The target was a DUF4806 domain-containing protein from Tenebrioninae.

Target sequence: MLEHLVALSSTILLYVKSMDARLRSLETKDVKQAEDLVMIENRLPIRTIEALQQFEIELAFNEDFKSKFASYIKVIGGRHGKDNINRILKRVYSNELGVKCSWLGQRQNYRVCDLLNIKLVKDEVLKVHGLKELDFESYASEWFRLSKLRLQREEGPKE

Starting minibinder sequence: SKKEEWKKELKKLAKEYLKVAKGPNTKETRQKLLKILAKLLRLLAEVMGLDQEVAEEAIEFFEEEFADSEDQEDFIELKRVIYAVIMTIYYALN

Folding the sequences together gives this model.
């Protein structure tokens, strides 16, 4: 009688410890993901061409950084493909940087269509929304073309 | 393989560049950047199958243009040149 109660109590305790370990593992995953998102978010928005080029080198040669950025893009989301693109680009590029950029490098602007950050955004949006490449190019190009208007709104009335 | 050796060297130089590029516009920093650029230009010539003399001529040109210039715009331009060379090699190998 008493030996069975002790054995049962020990079994229950081991089960509770196993559940607690699984809960701690889930909490650790959530904390790590949050820390990864904060780390990327602290680097954004990119405000200068120099910072953009440094960001690109990190994407090219640091797999951990690339993985964290891909995860950040995935979390942003959007109602549809165009909305998703606009939300991502708004967080990645400041409007001040955007006015210095263009899709193909028109008018002596910095060409962005071949950038690794853009390729990663394209890959995610096409996967999630089933968007065609030409539609992505049209929407992303439009976002950069409108950067001057957005910068003017950001600065507000001259006072 | 030779391609993998080139990729390993490029990765090493790119990481070194990121560390040095954070430094201020001083003669020491410019000299470090030019040493990185020299190694990248030699690597580029090797990857592209060009004579190493082509790399040495380019190295001399960039040293003359940037080694003693304290102009902030030249410092920014030197960094842009190094970035362009890194990414040119990257796309050639990938």
């Amino acid at each position: 009688m008493l030996e069975h109660l002790v054995a049962l109590s020990s079994t229950i305790l081991l089960y509770v410890k196993s559940m607690d370990a699984r809960l701690r593992s889930l909490e650790t995953k959530d904390v790590k993901q949050a820390e990864d998102l904060v780390m990327i978010e602290n680097r954004l928005p990119i405000r200068t061409i120099e910072a953009l080029q440094q960001f690109e080198i990190e994407l090219a040669f640091n797999e951990d950084f690339k993985s964290k950025f891909a995860s950040y893009i995935k979390v942003i989301g959007g109602r549809h493909g165009k909305d998703n693109i606009n939300r991502i680009l708004k967080r990645v590029y400041s409007n001040e940087l955007g006015v210095k950029c263009s899709w193909l490098g028109q008018r002596q602007n910095y060409r962005v269509c071949d950038l690794l950050n853009i390729k990663l955004v394209k890959d995610e949006v096409l996967k999630v929304h089933g968007l065609k490449e030409l539609d992505f190019e049209s929407y992303a190009s439009e976002w950069f073309r409108l950067s001057k208007l957005r910068l003017q709104r950001e600065e507000g009335p001259k006072e | 393989s030779k391609k993998e050796e080139w990729k390993k060297e490029l990765k090493k130089l790119a990481k070194e560049y990121l560390k040095v590029a954070k430094g201020p516009n001083t003669k020491e920093t410019r000299q470090k950047l030019l040493k990185i650029l020299a190694k990248l230009l030699r690597l580029l010539a090797e990857v592209m199958g060009l004579d190493q003399e082509v790399a040495e001529e380019a190295i001399e040109f960039f040293e003359e243009e940037f080694a003693d210039s304290e102009d902030q715009e030249d410092f920014i331009e030197l960094k842009r040149v190094i970035y362009a060379v890194i990414m040119t090699i990257y796309y050639a190998l990938n």

All structures and binding effects described here were computed, not measured.

## Mutant 1: K15F, R80S

Once K15F and R80S were made in the binder, the predicted interaction with the target was strengthened. On helix 1, K15 had only grazed target F61, whereas phenylalanine packed against target F61 and N62. On helix 4, R80 had brushed target I49 and Q53, and serine formed a hydrogen bond to that glutamine. Either the aromatic packing or the polar contact could have helped. This mutant became the template, the best design so far and the basis for further edits.

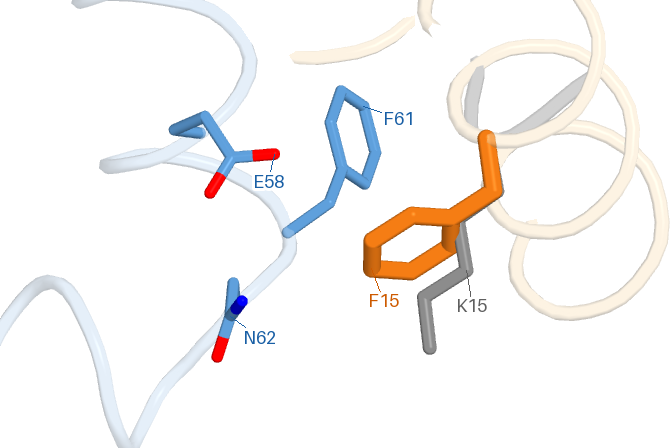
K15F beside target E58, F61 and N62, with the old side chain gray, the new one orange and target residues blue. The close-ups each come from a single predicted structure, whose polar contacts are dashed; the text goes by what most predictions agree on, which may be fewer bonds.

## Mutant 2: L10Y, A14E

For L10Y with A14E, the computed binding verdict was strongly unfavorable. Binder L10 and A14, both on helix 1, had rested against target F61, but the mutant could not be placed reliably. A bulkier residue and a charge may both have suited that nonpolar ring poorly. The template was kept.

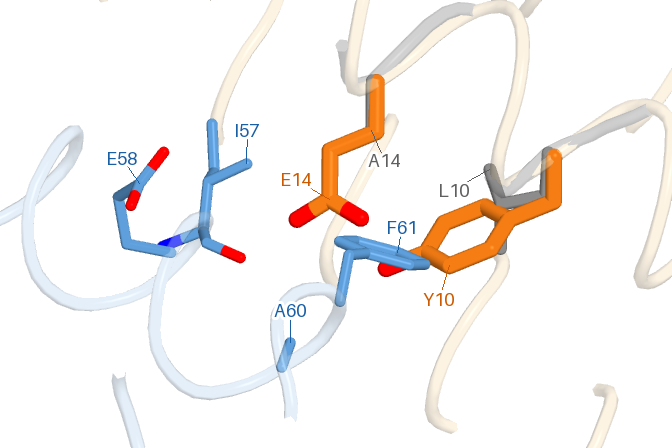
A14E and L10Y laid onto the template's pose, near target I57, E58, A60 and F61.

## Mutant 3: F15Y, I86Q

Predicted binding with F15Y and I86Q worsened sharply. Binder position 15 exchanged its packing on target F61 and N62 for a hydrogen bond to the backbone of target F61. On helix 4, I86 had also packed against target F61, while glutamine only skimmed target I57. Lost nonpolar cover around the target's ring was a plausible cause, and neither edit was retained.

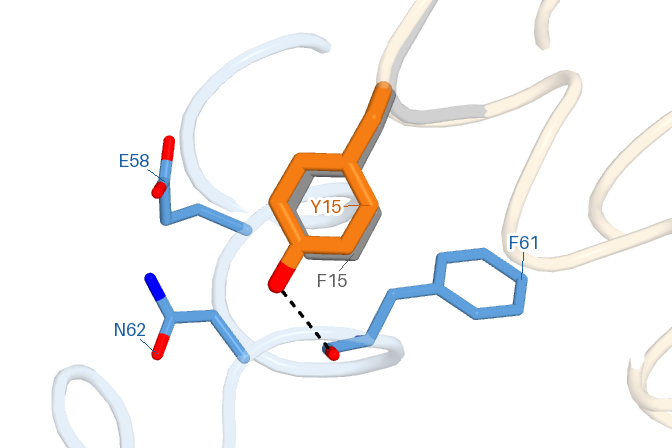
F15Y near target E58, F61 and N62.

## Mutant 4: L10V, L44A

With L10V and L44A in place, the modelled interaction grew stronger. The smaller valine still met target F61, as leucine had, and position 44 on helix 2 had no stable target contact before or after. The contacts did not explain the gain. Both edits entered the template.

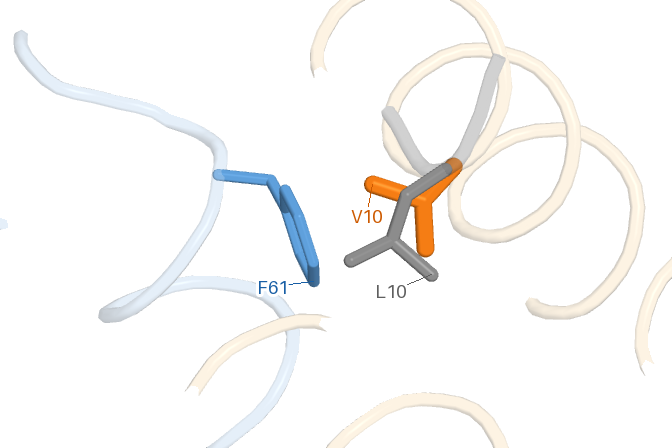
L10V beside target F61.

## Mutant 5: Y83L, M87I

The predicted verdict on Y83L with M87I, both on helix 4, was very unfavorable. Leucine kept the tyrosine's contacts with target Q53, E56 and I57, while position 87 switched from target A60 to L115. Elsewhere, binder A14 and F15 gained packing on target I57, and binder Y17 hydrogen-bonded to target Q53. However, binder F15, L18 and K79 lost their packing on target N62, E58 and E50, respectively. The rearranged interface presumably fitted less well, and the template stood.

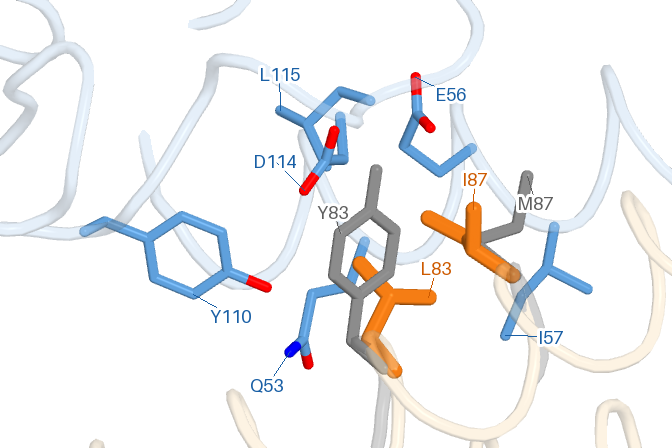
Y83L and M87I near target Q53, E56, I57 and L115, with the old binder laid onto the new pose.

## Mutant 6: F15M, L18G, S80G, M87S

Modelled binding with F15M, L18G, S80G and M87S became far worse, and no dependable pose emerged. In the template, binder F15 had covered target F61 and N62, binder L18 had lain across target Q54, I57 and E58, and binder M87 had met target A60. Glycine also could not supply the hydrogen bond from binder S80 to target Q53. Lost packing and the helix-loosening tendency of glycine may both have contributed. All four edits were dropped.

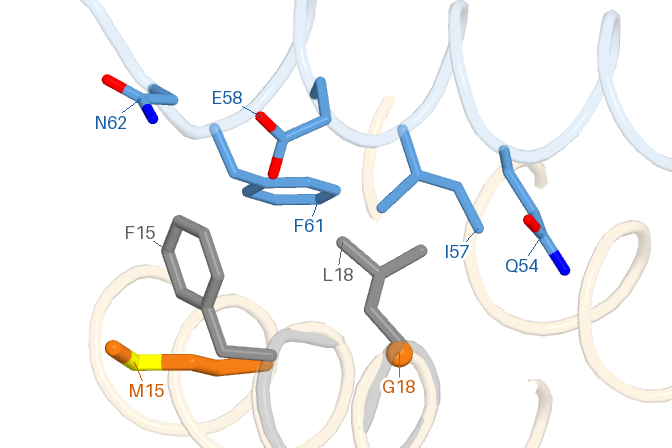
F15M and L18G laid onto the template's pose, near target Q54, I57, E58, F61 and N62.

## Mutant 7: V10I, F61Y, Q72E, A84N

Once the binder carried V10I, F61Y, Q72E and A84N, its predicted interaction was strengthened. Isoleucine kept position 10 against target F61 and offered an extra carbon for packing. The binder's own position 61, on helix 3, and positions 72 and 84, on helix 4, made no lasting target contact in either form. No single edit could be credited, and all four passed into the template.

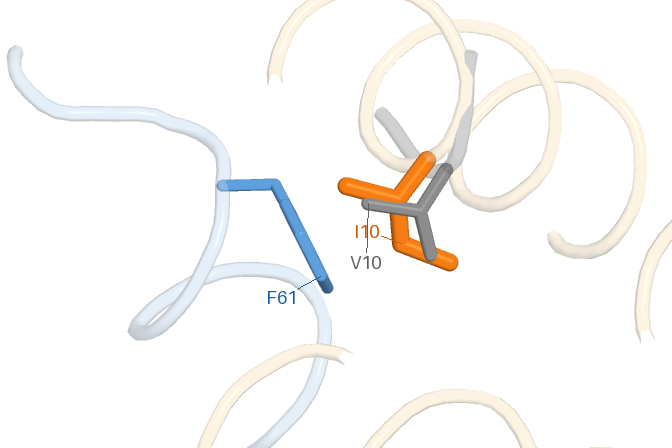
V10I beside target F61.

## Mutant 8: I10V, E64G

For I10V with E64G, the computed binding verdict was neutral. Both isoleucine and valine packed against target F61, and position 64 on helix 3 stayed out of the interface. Either branched side chain therefore seemed acceptable, which cautioned against attributing the previous gain to V10I alone. The template kept I10 and E64.

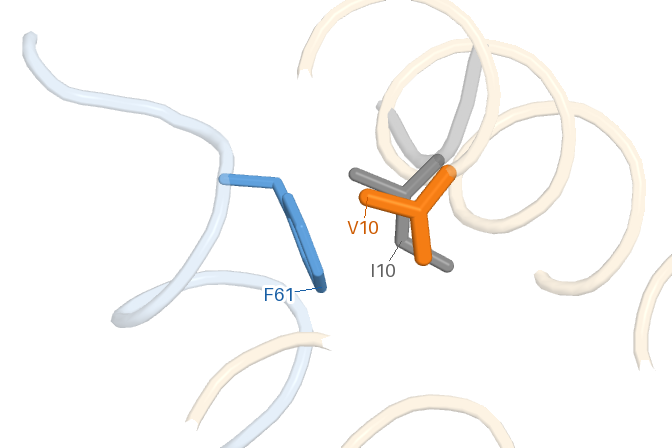
I10V next to target F61.

## Mutant 9: F15L, K32E

Predicted binding with F15L and K32E held about level. Leucine gave up the phenylalanine's packing on target F61 and N62, while position 32 on helix 2 had no persistent contact either way. A visible contact need not be an important one, and the ring at binder position 15 appeared dispensable here. The template was unchanged.

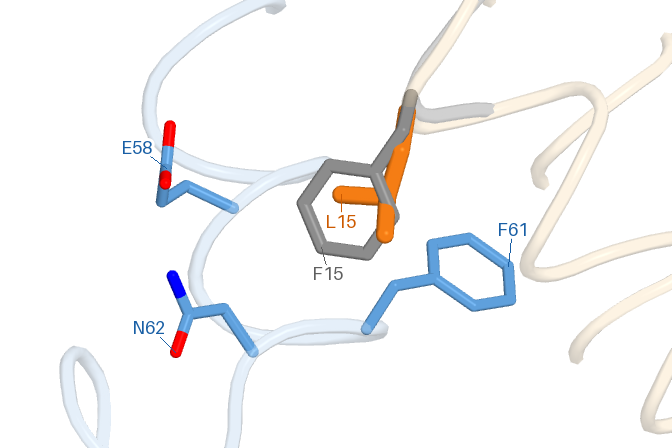
F15L near target E58, F61 and N62.

## Mutant 10: G23K, P24E

After G23K and P24E, the modelled interaction remained much as in the template. These binder loop positions did not engage the target steadily before or after, which probably explained why new charges were tolerated. The edits were not carried forward.

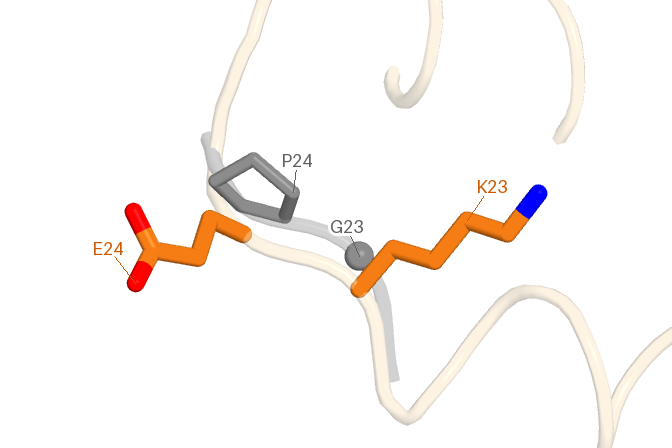
G23K and P24E, with no target residue close enough to be drawn.

## Mutant 11: I10R, F15S

For I10R with F15S, the binding prediction was strongly unfavorable. Arginine still lay against target F61, but serine lost the contacts with target F61 and N62. Since F15L had shed those contacts at little apparent cost, suspicion fell on the charge at binder position 10, although a small polar residue at 15 could also have hurt. The template stayed.

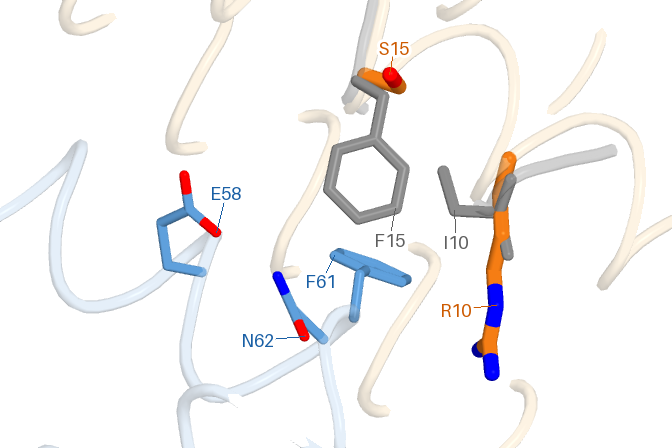
F15S and I10R near target E58, F61 and N62.

## Mutant 12: L18V, Y90F

Computed binding with L18V and Y90F fell steeply. On helix 1, the shorter valine retained target I57 but no longer reached target Q54 or E58. On helix 4, phenylalanine preserved the tyrosine's packing against target A60, F61 and L116. Binder F15 also lost target N62, and binder I86 lost a contact it made in the template with target I57. Reduced reach at position 18 was a likely cause, though the missing hydroxyl at 90 could not be excluded. Neither edit was kept.

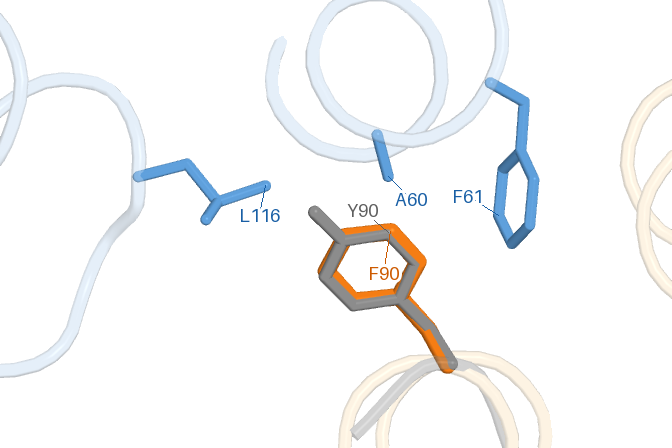
Y90F beside target A60, F61 and L116.

## Mutant 13: L18I, Y90E

Once L18I and Y90E were made, the predicted interaction was severely undermined. Isoleucine held target I57 and E58 but lost target Q54. Glutamate touched target F61 without reaching target A60 or L116, and binder I86 again parted from target I57. A carboxylate was probably a poor substitute for an aromatic ring on this nonpolar patch. The template was retained.

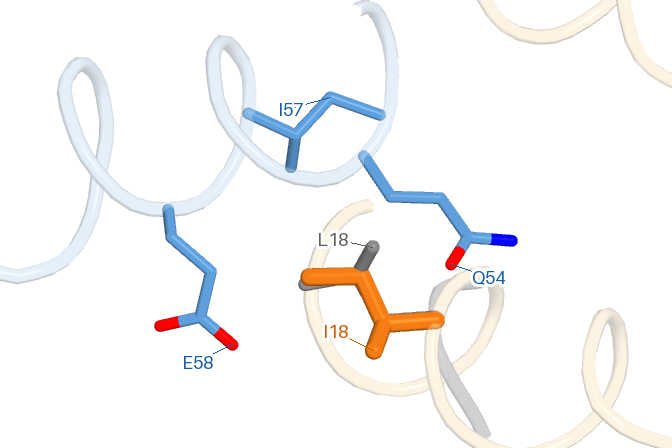
L18I beside target Q54, I57 and E58.

## Mutant 14: A14M, Y90L

The computed verdict on A14M with Y90L was heavily unfavorable, and the mutant's position on the target was uncertain. Binder A14 had sat against target F61, where methionine may have lacked room. Leucine may also have failed to span target A60, F61 and L116 as binder Y90 had. Both edits were discarded.

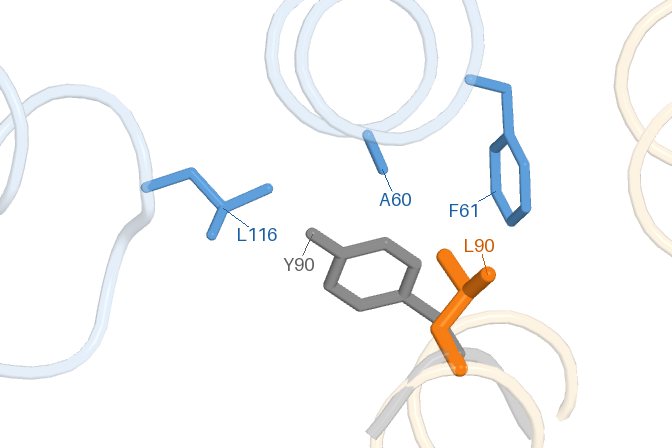
Y90L laid onto the template's pose, near target A60, F61 and L116.

## Mutant 15: I10L, L18F

Expected binding with I10L and L18F worsened greatly. Position 10 stayed against target F61. Phenylalanine at 18 kept target Q54 and E58 but lost target I57, as did binder I86. Leucine had already occupied position 10 in earlier templates, so uncovering the hydrophobic target I57 seemed the likelier problem. The template did not change.

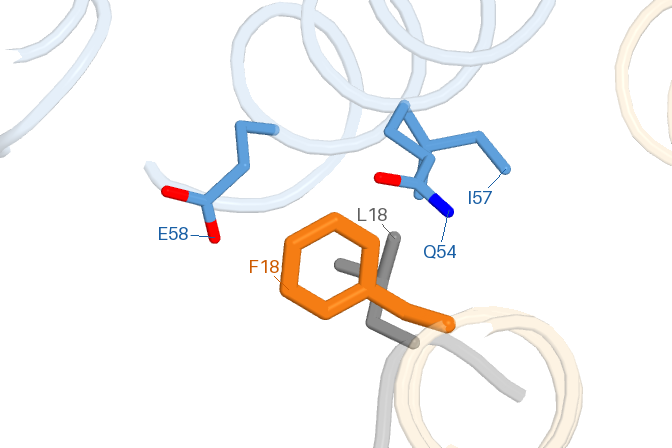
L18F near target Q54, I57 and E58.

## Mutant 16: A14P, Y83K, I86E, Y90L

With A14P, Y83K, I86E and Y90L introduced, the modelled interaction was much weakened, and no trustworthy placement was found. The original residues had together covered target Q53, E56, I57, A60, F61 and L116. Proline could have distorted helix 1, while the new charges on helix 4 would have faced a largely nonpolar surface. None of the edits was adopted.

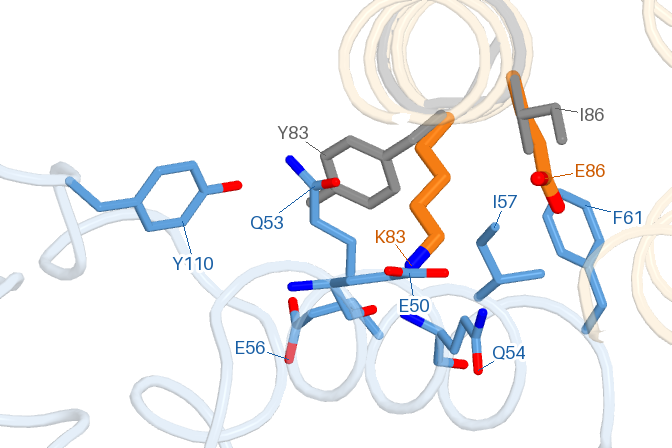
Y83K and I86E laid onto the template's pose, near target Q53, E56, I57 and F61.

## Mutant 17: I10W, K11A

For I10W with K11A, the predicted binding verdict was very unfavorable. Binder I10 and K11 had both leaned on target F61, the lysine presumably through its hydrocarbon stem. Tryptophan may have crowded the site while alanine removed packing, but without a reliable pose this remained conjecture. The template stood.

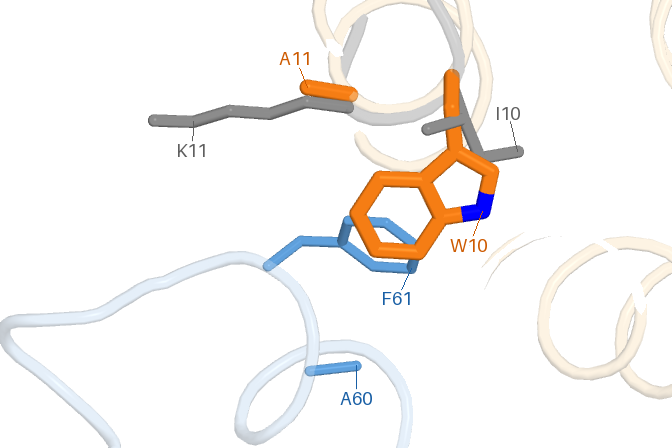
I10W and K11A laid onto the template's pose, beside target A60 and F61.

## Mutant 18: Y83N, I86D

Predicted binding with Y83N and I86D deteriorated sharply. Asparagine retained target Q53 and I57 but lost target E56, and aspartate retained target I57 but lost target F61. The binder shifted, bringing its M87 against target I57 and L116. These new contacts apparently could not compensate for replacing large packing side chains with short polar ones, and the edits were dropped.

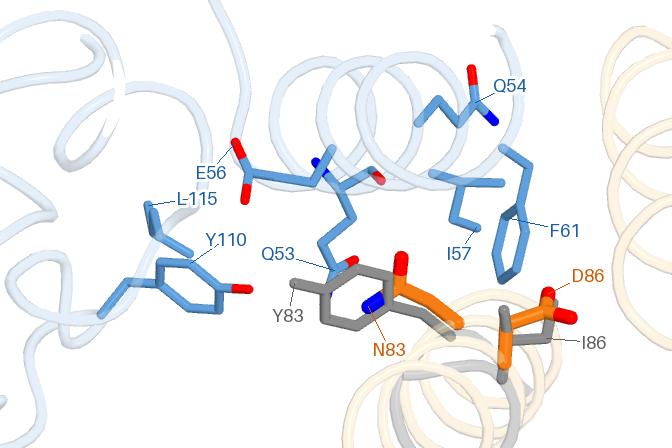
Y83N and I86D near target Q53, E56, I57 and F61.

## The final design and what the target favored

Mutant 7 was the best design overall, with far better predicted binding than the start. It differed from the starting binder by L10I, K15F, L44A, F61Y, Q72E, R80S and A84N.

Final sequence: SKKEEWKKEIKKLAFEYLKVAKGPNTKETRQKLLKILAKLLRLAAEVMGLDQEVAEEAIEYFEEEFADSEDEEDFIELKSVIYNVIMTIYYALN

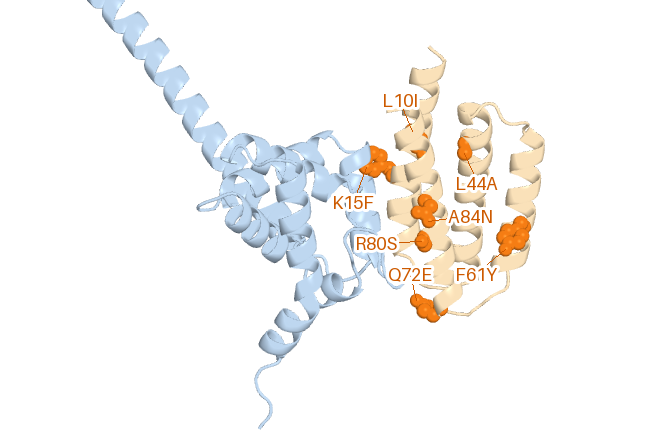
The final complex, with the target pale blue, the binder pale orange and side chains that differ from the start as orange spheres.

The predictions favored close nonpolar packing by binder helices 1 and 4 around target F61 and I57. Because every mutant combined edits, the preferences at individual positions were inferences.

On helix 1, they favored a medium aliphatic residue such as isoleucine or valine at position 10 and a small alanine at 14, both joining binder K11 against target F61. Phenylalanine at 15 added packing, although leucine seemed to serve about as well. Leucine at 18 spanned target Q54, I57 and E58, which valine, isoleucine and phenylalanine did not.

On helix 4, they favored tyrosine at 83 across target Q53, E56 and I57, isoleucine at 86 against target I57 and F61, methionine at 87 on target A60, and tyrosine at 90 over target A60, F61 and L116. Binder Y17 on target I57, the salt bridge from binder K79 to target E50, and the hydrogen bond from binder Y91 to the backbone of target D114 completed the interface, though these positions were never edited.

The predictions disfavored designs that put charged or short polar residues into this core, added much bulk at binder positions 10 or 14, reshaped position 18, replaced the tyrosines at 83 or 90, or placed glycine or proline in the contacting helices.